The target is the SpoOB alpha-helical domain-containing protein from Mammaliicoccus, possibly just one domain of it: MNNLDVYLKSRHDFVNQFQLLYTYKQLGKDDEVNSLLDELYNNLKQEQLFLNAPCRKFVQEVFEHKISTSGSKWTFEIECSYDEYYQKNLELSDSVMLDIYQTLKSVIKEQCDDIQLGLRLTVEKEFVILNIFLNEMNLNDEQLKIMFSEYNVEILSEDDNDKEIEFFININELEV

The starting design is a 71-residue minibinder: GYYQYEMREYYRRNPNGTLSEYYKYFRDFFYRQTPEYRNSFEGRNSREYYELRREFLEDFREFLEEYLDRR

Co-folded model of the target and the binder:
């Protein structure tokens, strides 16, 4: 994909959101305008925080996956209680999170037309929590448990189509 | 917070656990206390659940500082 194609894809998404804002404005739907603006601002802020996170290989893998998918909806969150551990702990957990994400991609590539995926990083003094939210995907919980058996993992699901997978990464086990 | 009593009592019974073992046990306890949120995507993404999860993590952080940082 050349630079013009990447630009046109990104512009199309932005134009669609801007057109919706303009339509609400023309219809006098001020509450809808305000709600959409707040949503867009928060989503852009969270995406920027994610893209700048110090877990560089993990972020690159996620972003390359995102731009390779069409019609996808992605959300990102970073929560950090200790600013002084943010850099170190995300750098230390980069390879583990990359391995986790690459393993997940091998499972979801068979269902990968319109992906709704969310990622949340929780950065603490001695651990990092990675939560992965998968929507509208038919994934088997037992397969996921087997694939991730070497990790401290919990699979949160009531049905087969919407899942949250939580990984607990003990930083003390990663320090060399 | 709300989870500190369970954390303290579990530590007394199991004072030599690892960080990962304590988190796993307390996470299971947290999920048992929040079943209506745990079992749906909308519930787990609600503002109410985020606040409960944040309280859990704050209590776990205090547990680590009180019992594991000095061990």
């Amino acid at each position: 994909m050349n630079n013009l194609d990447v630009y046109l894809k990104s512009r199309h998404d932005f134009v669609n959101q801007f057109q919706l804002l303009y339509t609400y404005k023309q219809l006098g739907k001020d509450d809808e305008v305000n709600s959409l603006l707040d949503e867009l601002y928060n989503n852009l802020k969270q995406e920027q925080l994610f893209l700048n996170a110090p877990c560089r290989k993990f972020v690159q893998e996620v972003f390359e996956h995102k731009i390779s998918t069409s019609g996808s909806k992605w959300t990102f969150e970073i929560e950090c209680s200790y600013d002084e551990y943010y850099q170190k702990n995300l750098e230390l957990s980069d390879s583990v999170m990359l391995d986790i994400y690459q393993t997940l991609k091998s499972v979801i590539k068979e269902q990968c037309d319109d992906i709704q995926l969310g990622l949340r990083l929780t950065v603490e003094k001695e651990f990092v929590i990675l939560n992965i939210f998968l929507n509208e995907m038919n994934l088997n919980d037992e397969q996921l448990k087997i694939m991730f058996s070497e990790y401290n993992v919990e699979i949160l699901s009531e049905d087969d189509n919407d899942k949250e997978i939580e990984f607990f990464i003990n930083i003390n086990e990663l320090e060399v | 917070g709300y989870y500190q009593y369970e954390m303290r009592e579990y530590y007394r019974r199991n004072p030599n656990g690892t960080l990962s073992e304590y988190y796993k046990y307390f996470r299971d306890f947290f999920y048992r206390q929040t079943p209506e949120y745990r079992n749906s995507f909308e519930g787990r993404n609600s503002r109410e659940y985020y606040e409960l999860r944040r309280e859990f993590l704050e209590d776990f952080r205090e547990f680590l500082e009180e019992y594991l940082d000095r061990r």

The site lies mostly on the target's strands, where hydrophobic Phe127, Ile129, Phe133, Leu156 and Phe168 sit among acidic residues such as Glu79, Glu154 and Glu166. The binder faces them with helices 2, 3 and 4. All structures and binding changes here are computed predictions, unconfirmed by measurement. Each trial edits the current lead, initially the starting design.

Suppose we can afford only variants that improve binding. Does R44P qualify?

Result: It doesn't; predicted binding is flat. In binder helix 3, Arg44's salt bridge to target Glu164 gives way to proline resting against target Phe133. That bridge appears dispensable.

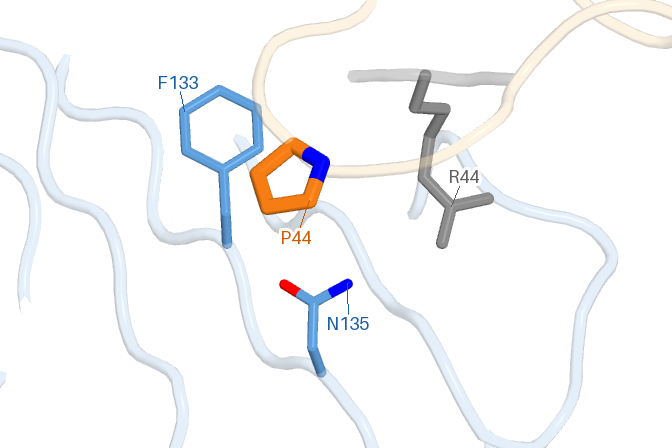
R44P near target Phe133 and Asn135, with the old binder laid onto the new pose, the old side chain gray, the new one orange and target residues blue. In every panel, a dashed line is a polar contact in that particular model; a bond that most other predictions lack is treated as absent in the text.

Would you expect Y23M with N45S to help the binder engage?

Result: No, the pair is predicted to hinder engagement severely. In binder helix 2, Tyr23 lies against target Ile129 and Phe168 and hydrogen-bonds to Glu166; methionine keeps only Phe168. In helix 3, serine loses Asn45's faint contact with target Phe133. The missing ring is a plausible cause, though the edits are not separated.

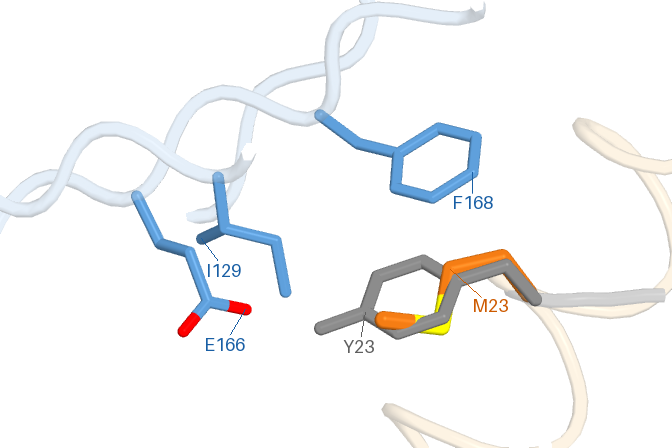
Y23M beside target Ile129, Glu166 and Phe168.

Is binding better after N39K, or not?

Result: Not better; the prediction is unchanged. This binder loop residue grazes target Glu158 as asparagine and Asp162 as lysine, probably too lightly for the added charge to matter.

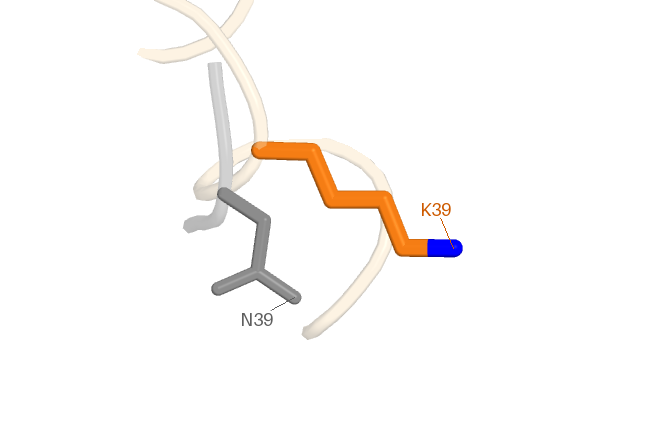
N39K, with the old binder laid onto the new pose and no target residue close enough to draw.

If we swap in E65R, does the binder hold on any differently?

Result: Not really; the modelled hold is as before. Glu65 in binder helix 4 hydrogen-bonds to target Tyr82, whereas arginine finds no lasting partner. That bond seems to contribute little.

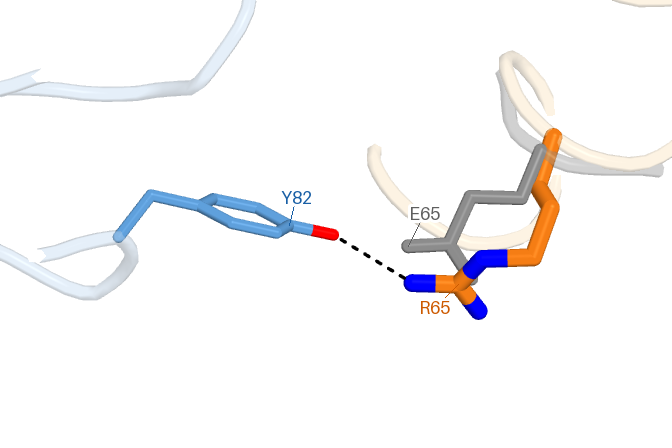
E65R beside target Tyr82.

Does S20Y earn a place in our budget?

Result: It does; predicted binding goes up, and this becomes the current lead. Ser20 in binder helix 2 touches target Phe168 and hydrogen-bonds to Asn170. Tyrosine gives up that bond but lies against both Asn152 and Phe168 of the target. Its broad ring probably buries more surface than serine can.

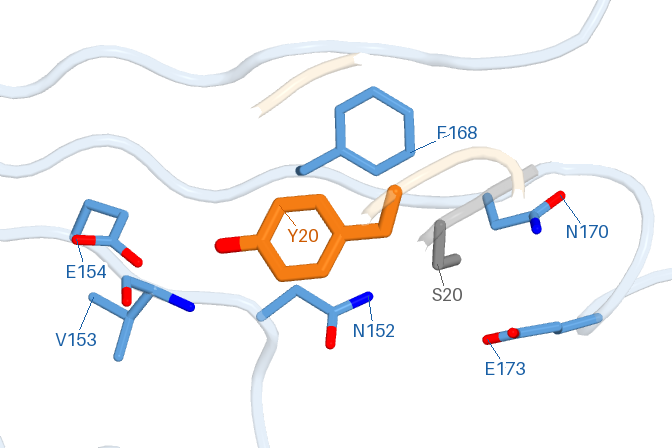
S20Y among target Asn152, Phe168 and Asn170.

Should Y20N with R27H help engagement?

Result: No, it is expected to hinder it. Binder Asn20 trades the ring's packing for hydrogen bonds to target Asn170 and Glu173. Along the same helix, His27 reduces Arg27's salt bridge with target Glu166 to a hydrogen bond and no longer reaches Glu154. Either lost burial or weaker charge pairing could be responsible.

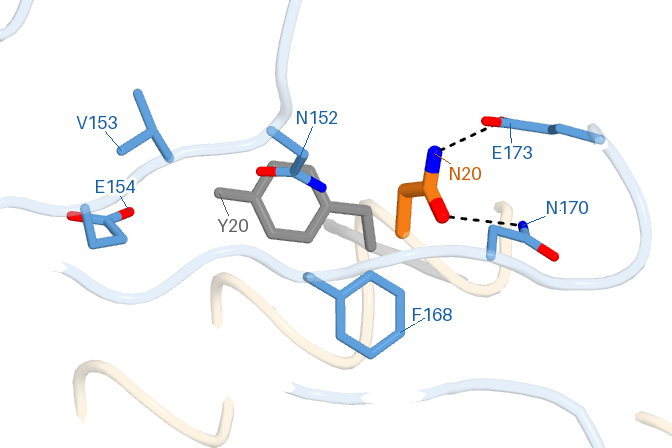
Y20N among target Asn152, Phe168, Asn170 and Glu173.

Is binding better after R32A with Y50R?

Result: No better; computed binding stays level. Position 32 in binder helix 2 has no stable target contact either way. In helix 4, Tyr50's packing against target Glu79 becomes an arginine salt bridge to Glu77, apparently an even exchange.

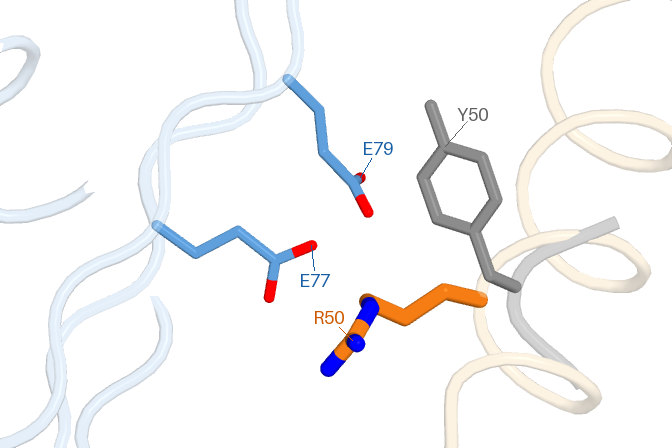
Y50R beside target Glu77 and Glu79.

With K24H and Y31Q swapped in, does the grip change?

Result: Not really; it is predicted to be much the same. In binder helix 2, His24 hydrogen-bonds to target Glu154, which lysine only brushed. Gln31 leans on target Leu156 as tyrosine did, suggesting that this contact needs no ring.

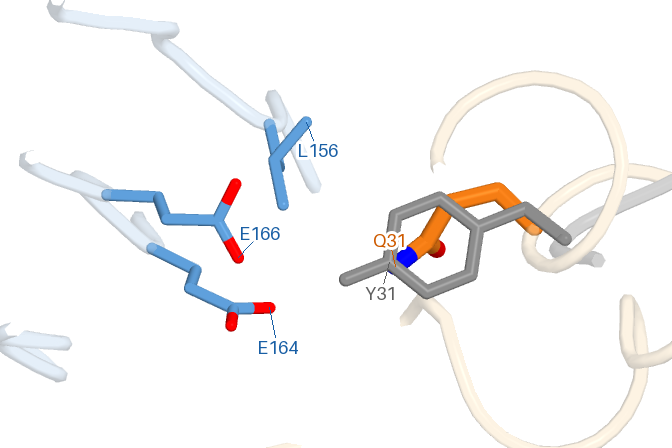
Y31Q beside target Leu156, Glu164 and Glu166.

If only improvements are worth paying for, does Y23F with L64A qualify?

Result: It doesn't; modelled binding is flat. Binder Phe23 loses the hydrogen bond to target Glu166 but still nestles against Ile129, Glu166 and Phe168, so the ring seems to matter more than the hydroxyl. In binder helix 4, position 64 merely shifts a glancing contact from target Phe127 to Glu126.

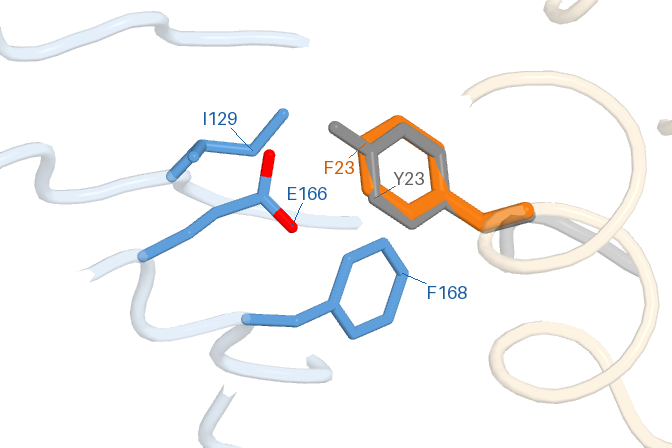
Y23F against target Ile129, Glu166 and Phe168.

Would you expect R27A with R53I to help?

Result: No, predicted engagement is far poorer. The edits remove binder Arg27's salt bridge to target Glu166 and, in helix 4, Arg53's to target Glu79. The variant cannot be placed reliably, so its contacts are unknown. Losing positive charge from both helices plausibly suits this acidic surface badly.

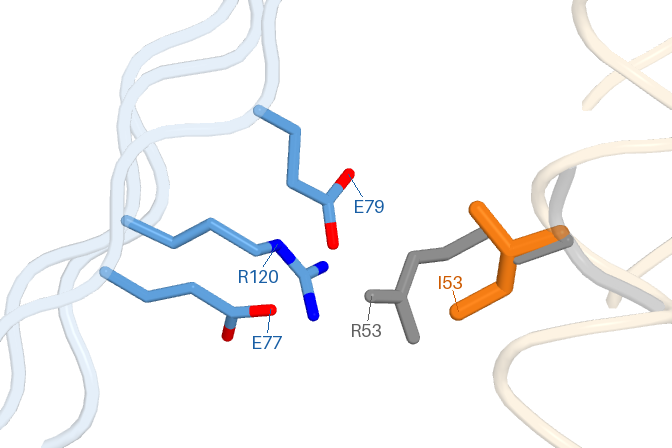
R53I near target Glu77, Glu79 and Arg120, with the variant laid onto the earlier design's pose.

Is binding better after L57I with L64I, or not?

Result: Better, yes, by prediction, and both edits join Tyr20 in the current lead. The two leucines of binder helix 4 only skimmed the target. Now Ile57 settles against target Thr122 and Glu124, and Ile64 against target Phe127. Branching nearer the backbone may fit this surface more closely, though neither edit can be credited alone.

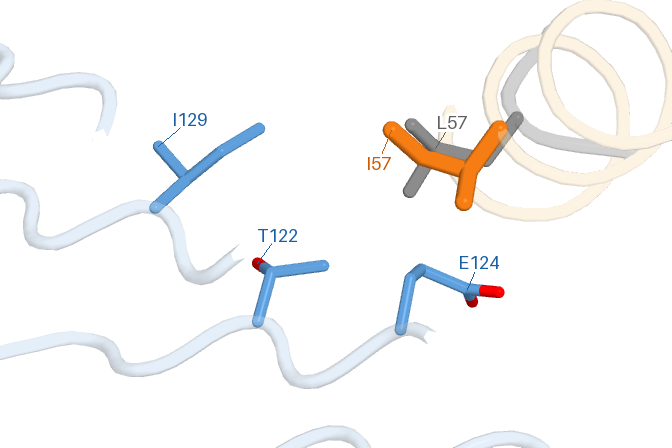
L57I beside target Thr122, Glu124 and Ile129.

If we swap in Y23W and R27N, does the binder hold on differently?

Result: Yes, it is predicted to lose hold. Binder Trp23 keeps target Ile129 and Phe168 but loses Glu166. Binder Asn27 hydrogen-bonds to that glutamate, without arginine's charge or its reach to target Glu154 and Leu156. The bulkier ring, the shorter neutral side chain, or both may be at fault.

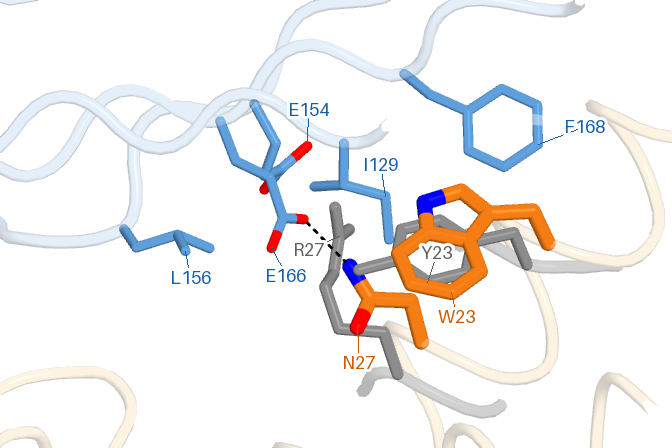
Y23W and R27N among target Ile129, Glu154, Leu156, Glu166 and Phe168.

Does Y23L qualify as an improvement?

Result: It doesn't; predicted binding falls sharply. The binder adopts a different pose, with Leu23 on target Phe127 instead of Ile129, Glu166 and Phe168. This lone edit suggests that hydrophobicity is not enough, and that a flat ring helps seat helix 2.

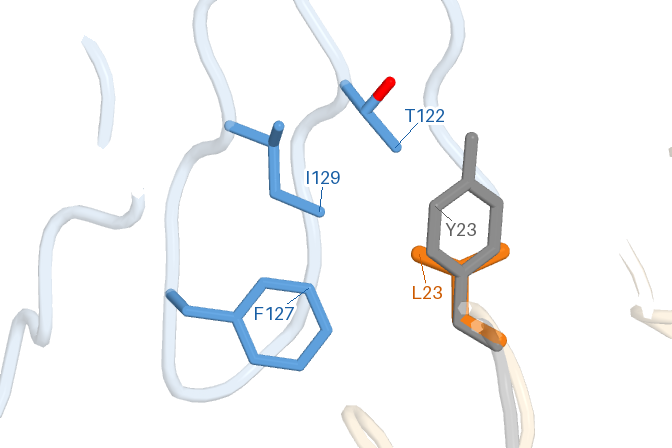
Y23L near target Thr122, Phe127 and Ile129, with the old binder laid onto the new pose.

Would Y20F with R53L help the binder engage?

Result: No, modelled engagement weakens. Binder Phe20 keeps tyrosine's contacts with target Asn152 and Phe168. Binder Leu53 still touches target Arg120 and removes the like-charge pairing there, but forfeits salt bridges to Glu77 and Glu79. Those bridges look the likelier cost, although a role for the missing hydroxyl cannot be excluded.

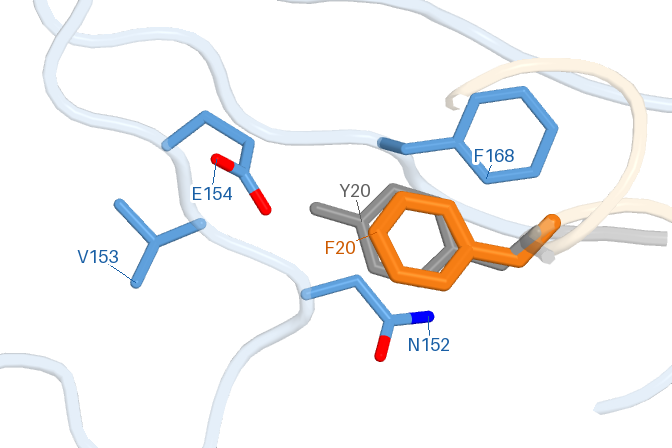
Y20F beside target Asn152, Val153, Glu154 and Phe168.

Is binding better after Y20R with P35G?

Result: No, it is predicted to be much worse. Binder Arg20 still meets target Asn152 and Phe168, even adding a hydrogen bond to the former, and binder loop position 35 has no regular partner before or after. Yet the pose shifts, and binder Leu19 leaves target Phe168. The edited residues' contacts do not explain this; the new charge or a more flexible loop might.

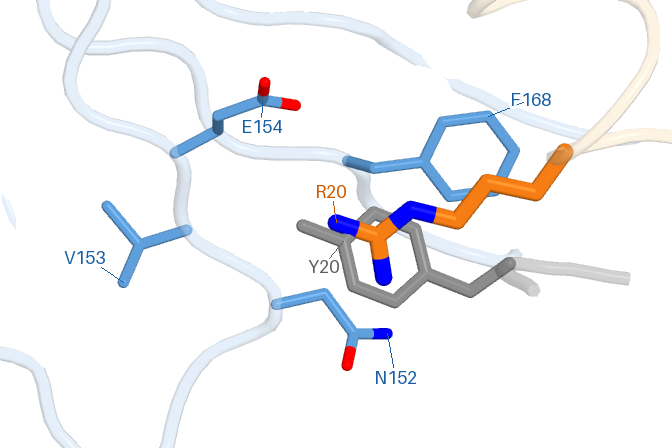
Y20R beside target Asn152, Val153, Glu154 and Phe168.

Does the hold change if Y23L comes with D69I?

Result: Yes, the computed hold is far weaker. Binder Leu23 again lands on target Phe127 in a shifted pose. Near the binder's end, Ile69 removes aspartate's charge from beside target Glu126 and touches Tyr82, which apparently cannot make up for the ring.

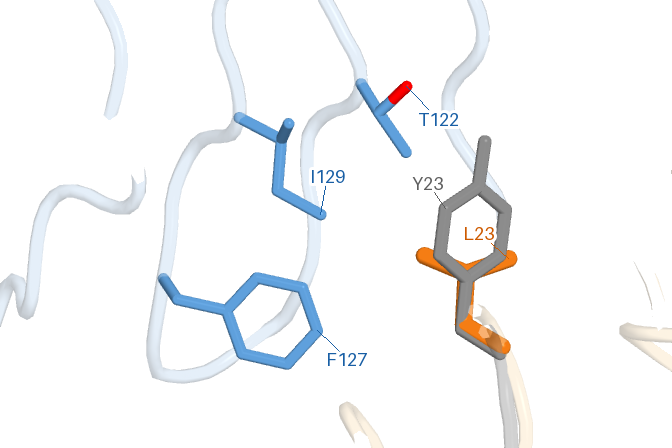
Y23L near target Thr122, Phe127 and Ile129, with the old binder overlaid on the new pose.

Is Y31N worth our budget?

Result: It isn't; predicted binding is flat. Binder Tyr31 rests on target Leu156, which the shorter asparagine scarcely reaches. As with glutamine earlier, the position appears tolerant.

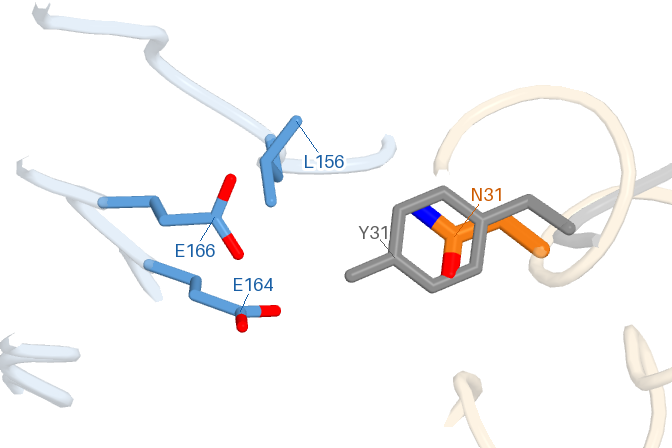
Y31N beside target Leu156, Glu164 and Glu166.

Would you expect N45F with Y50R to help engagement?

Result: Yes, the pair is predicted to help, and both edits enter the current lead. In binder helix 3, Asn45 had no consistent partner, whereas Phe45 covers target Thr75, Glu77, Gly118 and Phe133. Glycine's lack of a side chain may leave room for the ring. Binder Arg50 keeps tyrosine's contact with target Glu79, adds a salt bridge to it, touches Glu77 and hydrogen-bonds to Asn42. Y50R made no difference alongside R32A in an earlier lead, which points toward Phe45, but N45F is never tested alone.

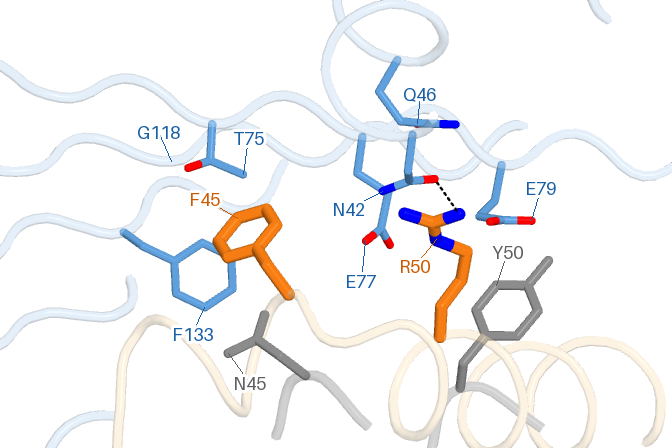
N45F and Y50R among target Asn42, Thr75, Glu77, Glu79, Gly118 and Phe133.

The best design of the series carries S20Y, N45F, Y50R, L57I and L64I. Its interface is confidently modelled, and it is predicted to bind far better than the start.

Its sequence is: GYYQYEMREYYRRNPNGTLYEYYKYFRDFFYRQTPEYRNSFEGRFSREYRELRREFIEDFREFIEEYLDRR

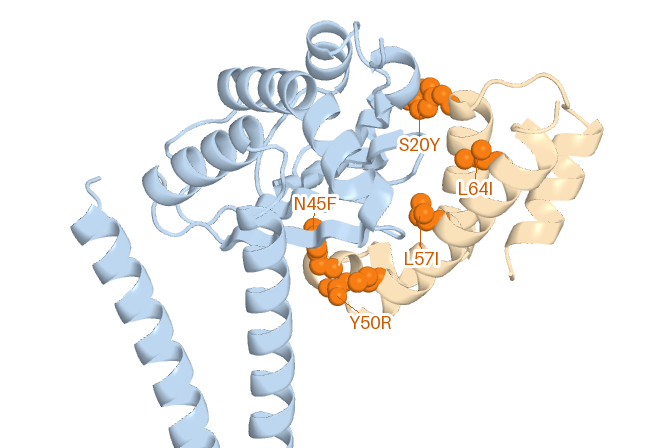
The whole final complex, with the target pale blue, the binder pale orange and side chains that differ from the start as orange spheres.

So what does this target want from a binder? The predictions favor aromatic rings in helix 2: tyrosine or phenylalanine at position 23, over target Ile129 and Phe168, and tyrosine at 20, against target Asn152 and Phe168. On the evidence of paired edits, they also favor isoleucines at binder positions 57 and 64, phenylalanine at 45 together with arginine at 50, and keeping arginines at 27 and 53, near the target's glutamates.

Binder positions 24, 31, 32, 39, 44 and 65 tolerate the edits tried, without predicted gain. The predictions argue most clearly against a non-aromatic side chain at 23 and, less directly, against giving up tyrosine at 20 or positive charge at 27 and 53. Overall, they favor close-fitting rings and branched side chains on the target's strands, flanked by arginines, over the simple addition of hydrogen bonds.